# Side-chain swaps in a minibinder against a *Haladaptatus* protein

The target is a halobacterial output domain-containing protein from *Haladaptatus*, or possibly one domain of it.

Target sequence: MNNQSNMGKSERAICQFEGNDRPSETVLEAVATVEETEPWNLQPPLYGSLDPDALDSLLMSETPPEQVAFAYLGHDVTVGCDGHVIVE

Starting binder sequence: SPLEIVRERLKKIFEAAGIPVPGFDIDNDEDLMKLIEYYANDPDAPEIFRRAFSEARILIRLIEKKKKKKQ

Backbone model:
Amino acid sequence: MNNQSNMGKSERAICQFEGNDRPSETVLEAVATVEETEPWNLQPPLYGSLDPDALDSLLMSETPPEQVAFAYLGHDVTVGCDGHVIVE
Amino acid sequence: SPLEIVRERLKKIFEAAGIPVPGFDIDNDEDLMKLIEYYANDPDAPEIFRRAFSEARILIRLIEKKKKKKQ
Repeated sequence: MNNQSNMGKSERAICQFEGNDRPSETVLEAVATVEETEPWNLQPPLYGSLDPDALDSLLMSETPPEQVAFAYLGHDVTVGCDGHVIVE
Repeated sequence: SPLEIVRERLKKIFEAAGIPVPGFDIDNDEDLMKLIEYYANDPDAPEIFRRAFSEARILIRLIEKKKKKKQ
């Protein structure tokens, strides 16, 4: 009942879509957490690497992929249609 | 301040694009919000321009979210 081994991953920030949360917001929050800074301090900005509206439209569509993966700021970022974000 | 970081980023985008500000004062906070909504939704704007304003909108939402958690 209390021997649950849970976390085997070394750098993981998990955010979930809730209310008006969008995948792009969660990505910026997750990357900023790993970078130990605020989203607005990230350089270069996300928009130079991918279209944040396109990411949101894809993951919030009627038939989204299970996940989308891309590189940003030297990280491998994976964002799932269930709202999880992994930053490696 | 976080809002000033966003404002300065957008000023640089306007300067680089050579596009005049359409009757808004970017140094006025209400006008800044209107500019963000206008250009994030403008189908005729250059793609990188639209993306920059779309991210600015996202950052504004995150700034507001953080203010609520501190207060």

All structures and changes in binding described here come from computation, not from measurement.

## The binder's first and third helices

The first candidate, Phe14→Val in the binder's first helix, is predicted to bind about as well as the starting design. Neither side chain makes lasting contact with the target, which probably explains why a much smaller one is tolerated. The neighbouring Ile13 comes to rest against the target's Tyr47, without evident benefit. The starting design remains the incumbent, the best so far and the basis for the next swap.

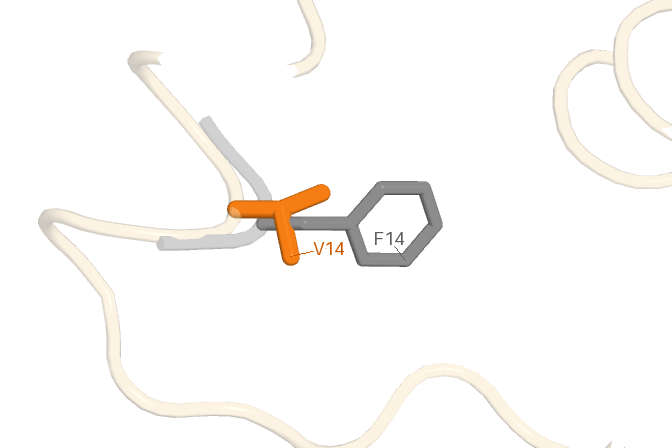
Phe14→Val, with the old side chain in gray and the new in orange; target residues, blue in these close-ups, are too distant to be drawn here. Here and below, any dashes link polar atoms that lie close in one sampled model; the description keeps to bonds found in a majority of the models.

With Glu55→Asp and Arg61→Trp, both in the third helix, the modelled interface deteriorates. Glu55 lies along the target's Pro45, Leu46 and Tyr47 and hydrogen-bonds to the backbone of the latter two. Aspartate, a carbon shorter, retains only a contact with Tyr47. Trp61 leans on the target's Arg22 and Glu25 but cannot form arginine's salt bridge to Glu25. The binder's Arg51 gains a hydrogen bond to the backbone of the target's Leu50, yet the pair is set aside, and either swap could be responsible.

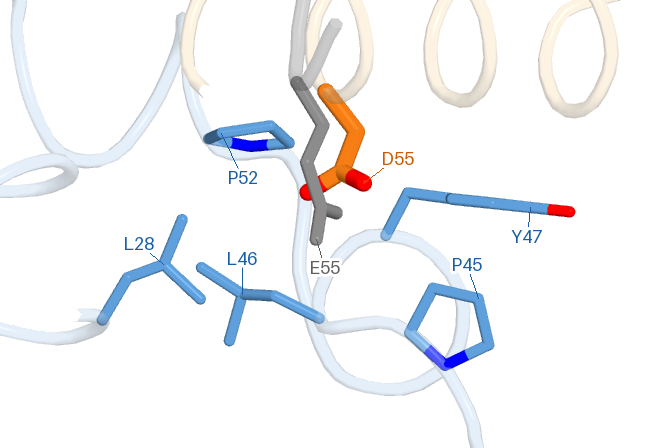
Glu55→Asp beside the target's Pro45, Leu46 and Tyr47.

The candidate carrying Arg50→Phe is expected to be a weaker binder. Arg50, in the third helix, forms salt bridges with the target's Asp51 and Asp53, whereas phenylalanine merely rests against Asp53. An uncharged ring is presumably a poor partner for these carboxylates, and the arginine stays.

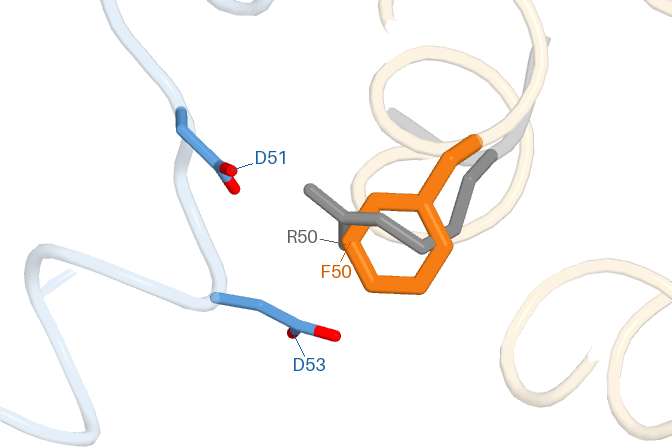
Arg50→Phe with the target's Asp51 and Asp53.

Leu62→Phe, further along the same helix, is predicted to be harmless but no improvement. Leucine sits among the target's Glu25, Leu28, Glu29 and Pro39, and the ring keeps this setting except that it exchanges Leu28 for Trp40. Elsewhere, the binder's Arg51 gains a salt bridge to the target's Asp51, and Glu55 reaches Leu28. Against this, Arg57 loses its salt bridge to the target's Asp53, Ile58 leaves Pro52, and Arg61 fits less closely against Glu25. Gains and losses appear to cancel, and the incumbent is unchanged.

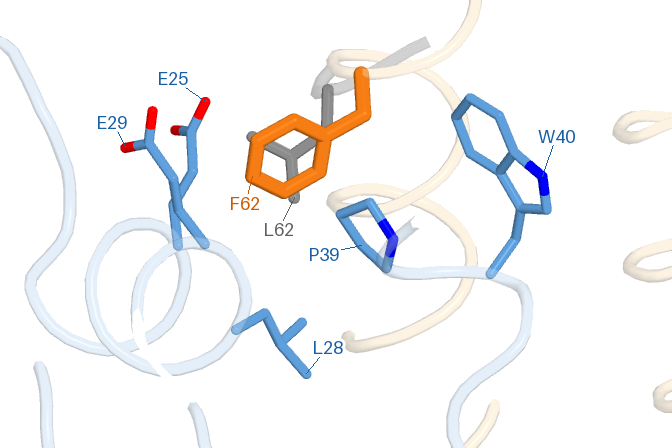
Leu62→Phe among the target's Glu25, Leu28, Glu29, Pro39 and Trp40.

## Around the target's Tyr47, Asp53 and Trp40

Arg51→Asn in the third helix is predicted to diminish binding. The long arginine lies against the target's Tyr47, Asp51 and Pro52 and donates a hydrogen bond to the Tyr47 backbone. Asparagine still touches Asp51 and Pro52 but loses Tyr47 altogether, while the binder's Arg50 loses its salt bridges to Asp51 and Asp53. Arg51 is retained, and may serve both to grip the tyrosine and to keep its neighbour in position.

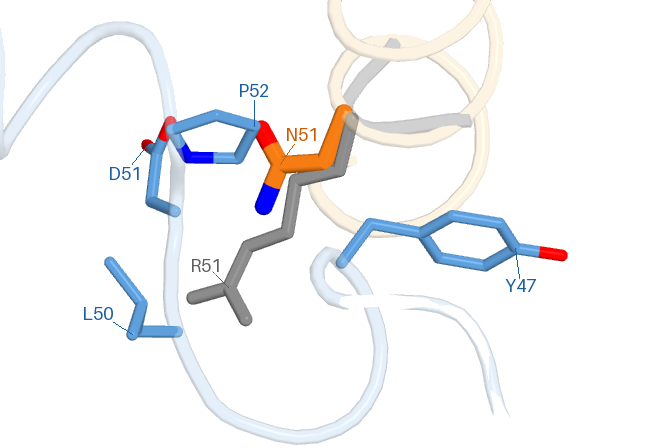
Arg51→Asn near the target's Tyr47, Leu50, Asp51 and Pro52.

The next candidate combines Pro2→Ala and Ile48→Glu, and its predicted binding is essentially unchanged. At the start of the first helix, alanine meets the target's Trp40 as proline does. In the third helix, glutamate only grazes the target's Tyr47, against which isoleucine sits firmly. These contacts seem peripheral, although opposing effects of the two swaps cannot be excluded. Neither is carried forward.

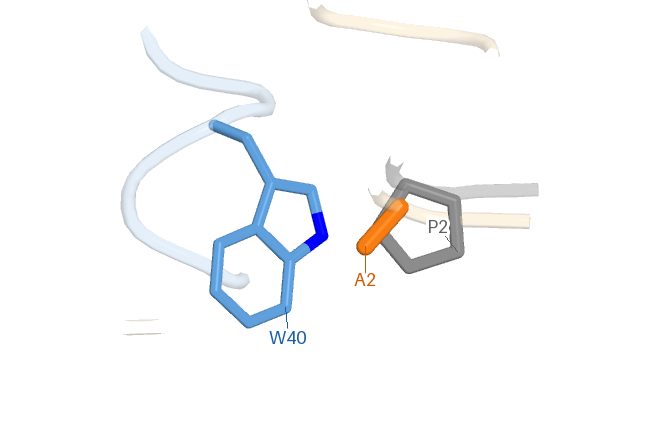
Pro2→Ala beside the target's Trp40.

Arg57→Lys also leaves the modelled interface about as good as before. Arginine reaches from the third helix to form a salt bridge with the target's Asp53, but lysine, despite sharing its charge, finds no stable partner. The binder's Ile58 also draws away from the target's Pro52, and Arg61 sits less snugly on Glu25. This salt bridge thus appears dispensable, perhaps because Arg50 already pairs with the same aspartate. The incumbent stands.

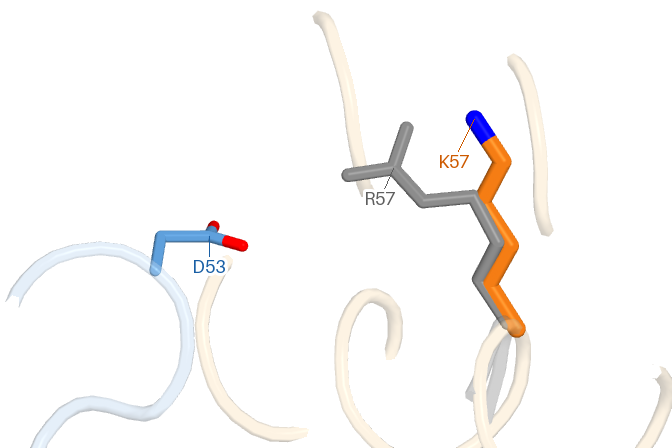
Arg57→Lys and the target's Asp53.

Together, Arg9→Lys and Ser54→Ala are predicted to boost binding. In the first helix, Arg9 rests on the target's Pro45, whereas lysine only brushes Trp40, Leu42 and Gln43. In the third, Ser54 hydrogen-bonds to the target's Asp53, while alanine makes glancing contact with Pro52 and Asp53. The contacts become sparser and so do not explain the gain. Alanine's greater preference for a helix could contribute, but neither swap is tested alone. Both are carried forward in the new incumbent.

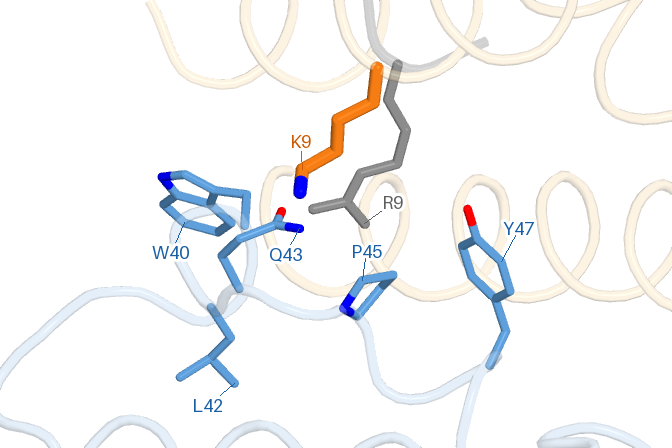
Arg9→Lys near the target's Trp40, Leu42, Gln43, Pro45 and Tyr47.

## The middle of the binder's third helix

The candidate with Leu59→Arg is predicted to bind far worse than this incumbent. Leucine nestles against the target's Pro39 and Trp40. Arginine keeps Trp40 and hydrogen-bonds to the backbone of Trp40 and Leu42, but gives up Pro39. In addition, the binder's Lys9 gains a hydrogen bond to the target's Gln43, and Leu62 reaches Trp40. The likely difficulty is that a charged group must shed water to enter a largely nonpolar site, a cost the new hydrogen bonds may not repay. Leucine stays.

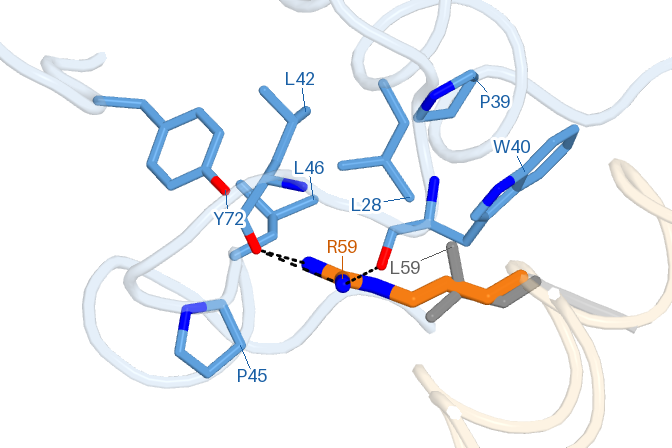
Leu59→Arg among the target's Leu28, Pro39, Trp40, Leu42, Pro45 and Leu46.

Glu55→Met is predicted to be harmful. Methionine is long enough to touch the target's Leu28, Leu46 and Tyr47, but it loses Pro45 and the hydrogen bonds to the backbone of Leu46 and Tyr47. Exposed backbone amides are good partners for a carboxylate, and nonpolar contact seems an inadequate replacement. The swap is dropped.

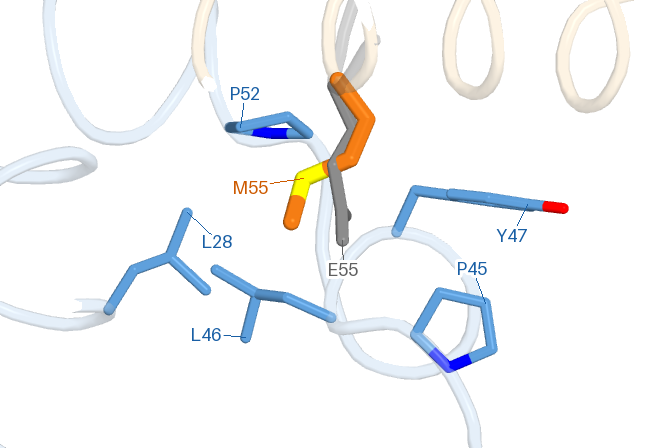
Glu55→Met with the target's Leu28, Pro45, Leu46 and Tyr47.

The modelled interface likewise deteriorates with Ala52→Leu. Both side chains lie against the target's Tyr47, so the extra bulk wins no new partner, while the binder's Ile5 loses touch with the target's Trp40. One reading is that leucine crowds a close approach and shifts the binder slightly. Alanine is kept.

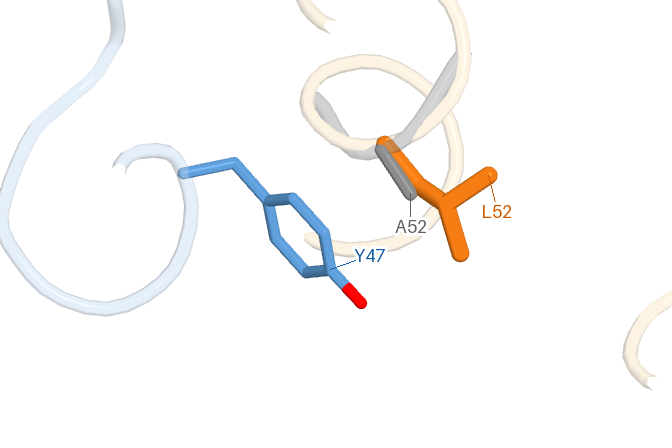
Ala52→Leu against the target's Tyr47.

Glu55→Val yields what is expected to be a weaker binder. Valine contacts the target's Tyr47 and Pro52, and the binder's Ile58 settles on Leu28, but Pro45, Leu46 and the backbone hydrogen bonds are lost. Valine differs greatly from methionine in shape, so their shared inability to make those bonds is the simplest explanation. Glu55 remains.

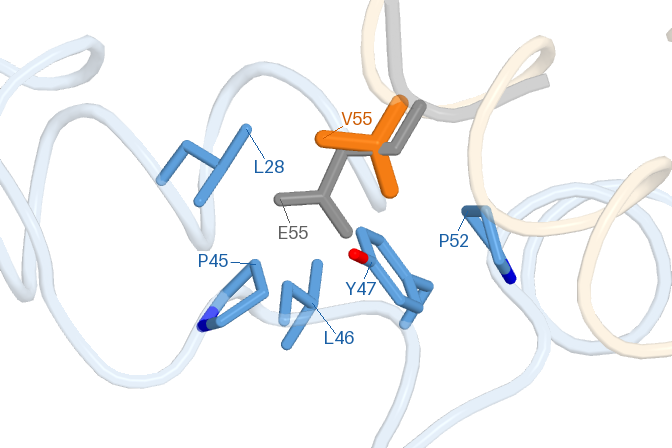
Glu55→Val near the target's Pro45, Leu46, Tyr47 and Pro52.

A candidate pairing Glu55→Ile with Arg61→His is predicted to bind worse. Isoleucine touches the target's Leu46 and Pro52, again without glutamate's hydrogen bonds. Histidine stays against the target's Glu25, exchanging a salt bridge for a hydrogen bond, and removes the close approach of like charges between Arg61 and the target's Arg22. The binder's Ile58 gains contact with Leu28, while Lys65 loses its salt bridge to the target's Asp21. The result agrees with the other swaps at position 55, though histidine's share is unknown, and neither change is kept.

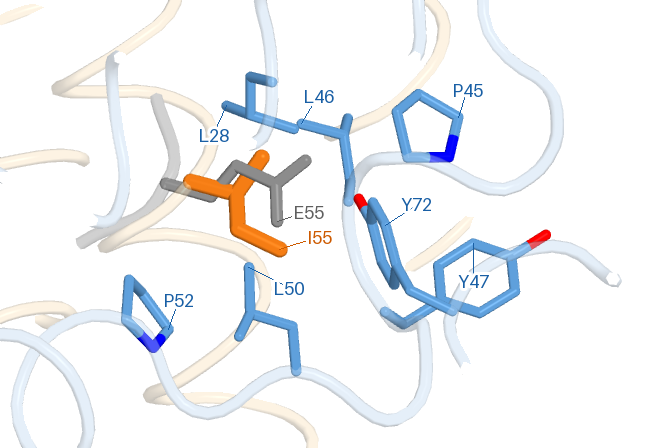
Glu55→Ile among the target's Pro45, Leu46, Tyr47 and Pro52.

Arg57→His with Leu59→Ser is predicted to diminish binding. Histidine has no persistent contact in place of the salt bridge to the target's Asp53. The small, polar serine loses the target's Pro39 and scarcely reaches Trp40, although the binder's Ile58 and Leu62 gain contacts with Leu28 and Trp40, respectively. Since the earlier lysine loses the same salt bridge harmlessly, the missing leucine is the likelier cause, but this pair cannot establish it. The incumbent holds.

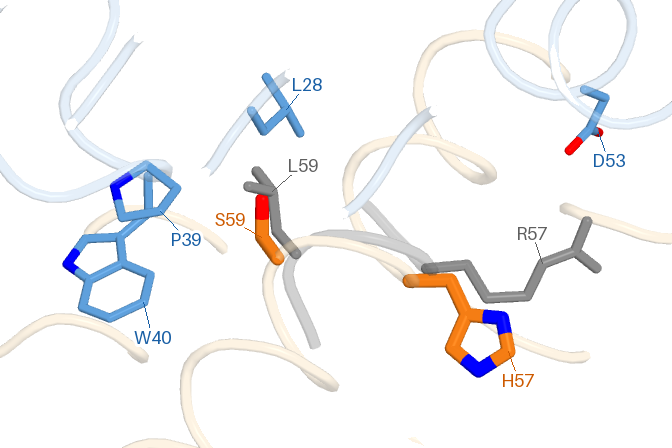
Leu59→Ser and Arg57→His with the target's Leu28, Pro39, Trp40 and Asp53.

## From the target's Leu28 to its Tyr47

With Ile58→Val, the modelled interface improves. In the incumbent, isoleucine touches the target's Ser24, Glu25 and Pro52. Valine, one carbon smaller, keeps Ser24 and Glu25 and meets Leu28 instead of Pro52, while the binder's Arg61 comes to lie against the target's Arg22. The smaller side chain may let the third helix seat more comfortably. Contact with Leu28 cannot be the whole explanation, because isoleucine makes it in several poorer candidates. This candidate becomes the incumbent.

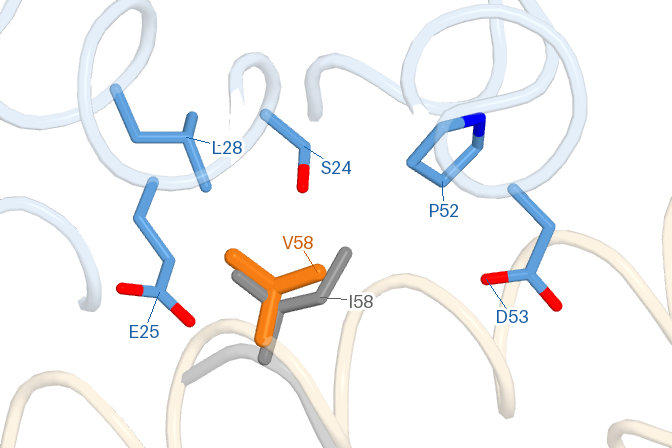
Ile58→Val among the target's Ser24, Glu25, Leu28 and Pro52.

Arg51→Met and Leu59→Arg together give a candidate expected to be a weaker binder. Methionine preserves contact with the target's Tyr47 and Asp51 but loses Leu50 and the hydrogen bond to the Tyr47 backbone. Arg59 bonds to the backbone of the target's Trp40 and Leu42, without leucine's nonpolar fit against Pro39 and Trp40. The binder's Ile5 also parts from Trp40, and Arg50 loses its salt bridge to Asp53. Earlier swaps at both positions are unfavorable, so either may contribute, and both are discarded.

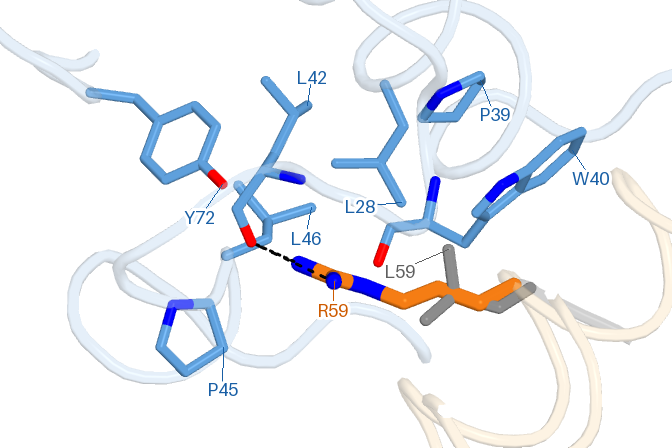
Leu59→Arg near the target's Pro39, Trp40 and Leu42.

On its own, Leu59→Arg is predicted to be severely harmful to the Val58 incumbent. Arginine again touches the target's Trp40 and bonds to the backbone of Trp40 and Leu42 while abandoning Pro39, and the binder's Val58 loses Leu28. A large penalty in both backgrounds supports the inference that this site prefers a nonpolar side chain. The contacts do not explain why the loss is milder alongside Met51. The incumbent is retained.

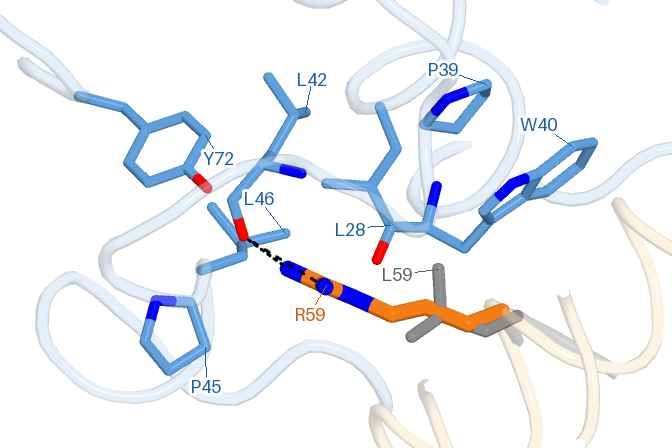
Leu59→Arg with the target's Leu28, Pro39, Trp40 and Leu42.

## The interface as a whole

The best design carries Arg9→Lys, Ser54→Ala and Ile58→Val. It is predicted to bind better than the starting design, and its interface is modelled with confidence.

Final binder sequence: SPLEIVREKLKKIFEAAGIPVPGFDIDNDEDLMKLIEYYANDPDAPEIFRRAFAEARVLIRLIEKKKKKKQ

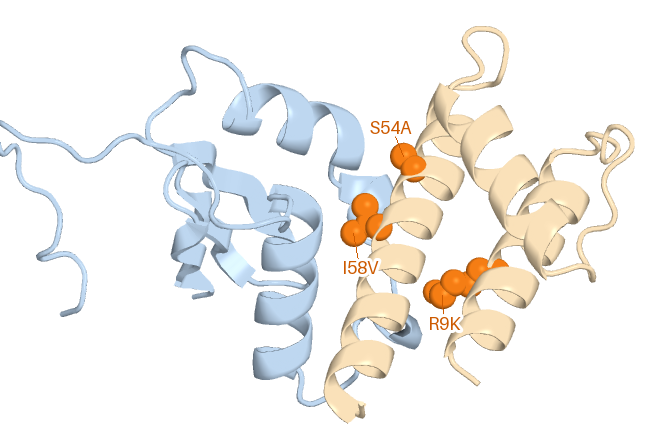
The whole final complex, with the target in pale blue, the binder in pale orange and the side chains that differ from the start as orange spheres.

The predictions favor a binder whose third helix carries the interface, with Pro2 and Ile5 of the first helix resting on the target's Trp40. At the centre, they favor glutamate at position 55, to reach the backbone of the target's Leu46 and Tyr47, and leucine at 59, to cover Pro39 and Trp40. Compact nonpolar side chains suit the positions nearby: alanine at 52 against the target's Tyr47, and valine at 58 against Leu28. Position 62 accepts leucine or phenylalanine, while Lys9 and Ala54 are supported only as a pair.

Around this centre, positive side chains complement an acidic surface. The predictions favor arginine at 50 for the target's Asp51 and Asp53, and at 51 for the Tyr47 backbone, whereas the salt bridge from 57 appears optional. The binder's Arg61, Lys65 and Lys66 pair with the target's Asp21, Glu25 and Glu38, though their individual worth is untested. The changes to avoid are a nonpolar side chain at 55, added bulk at 52, loss of arginine at 50 or 51 and, above all, arginine in place of Leu59.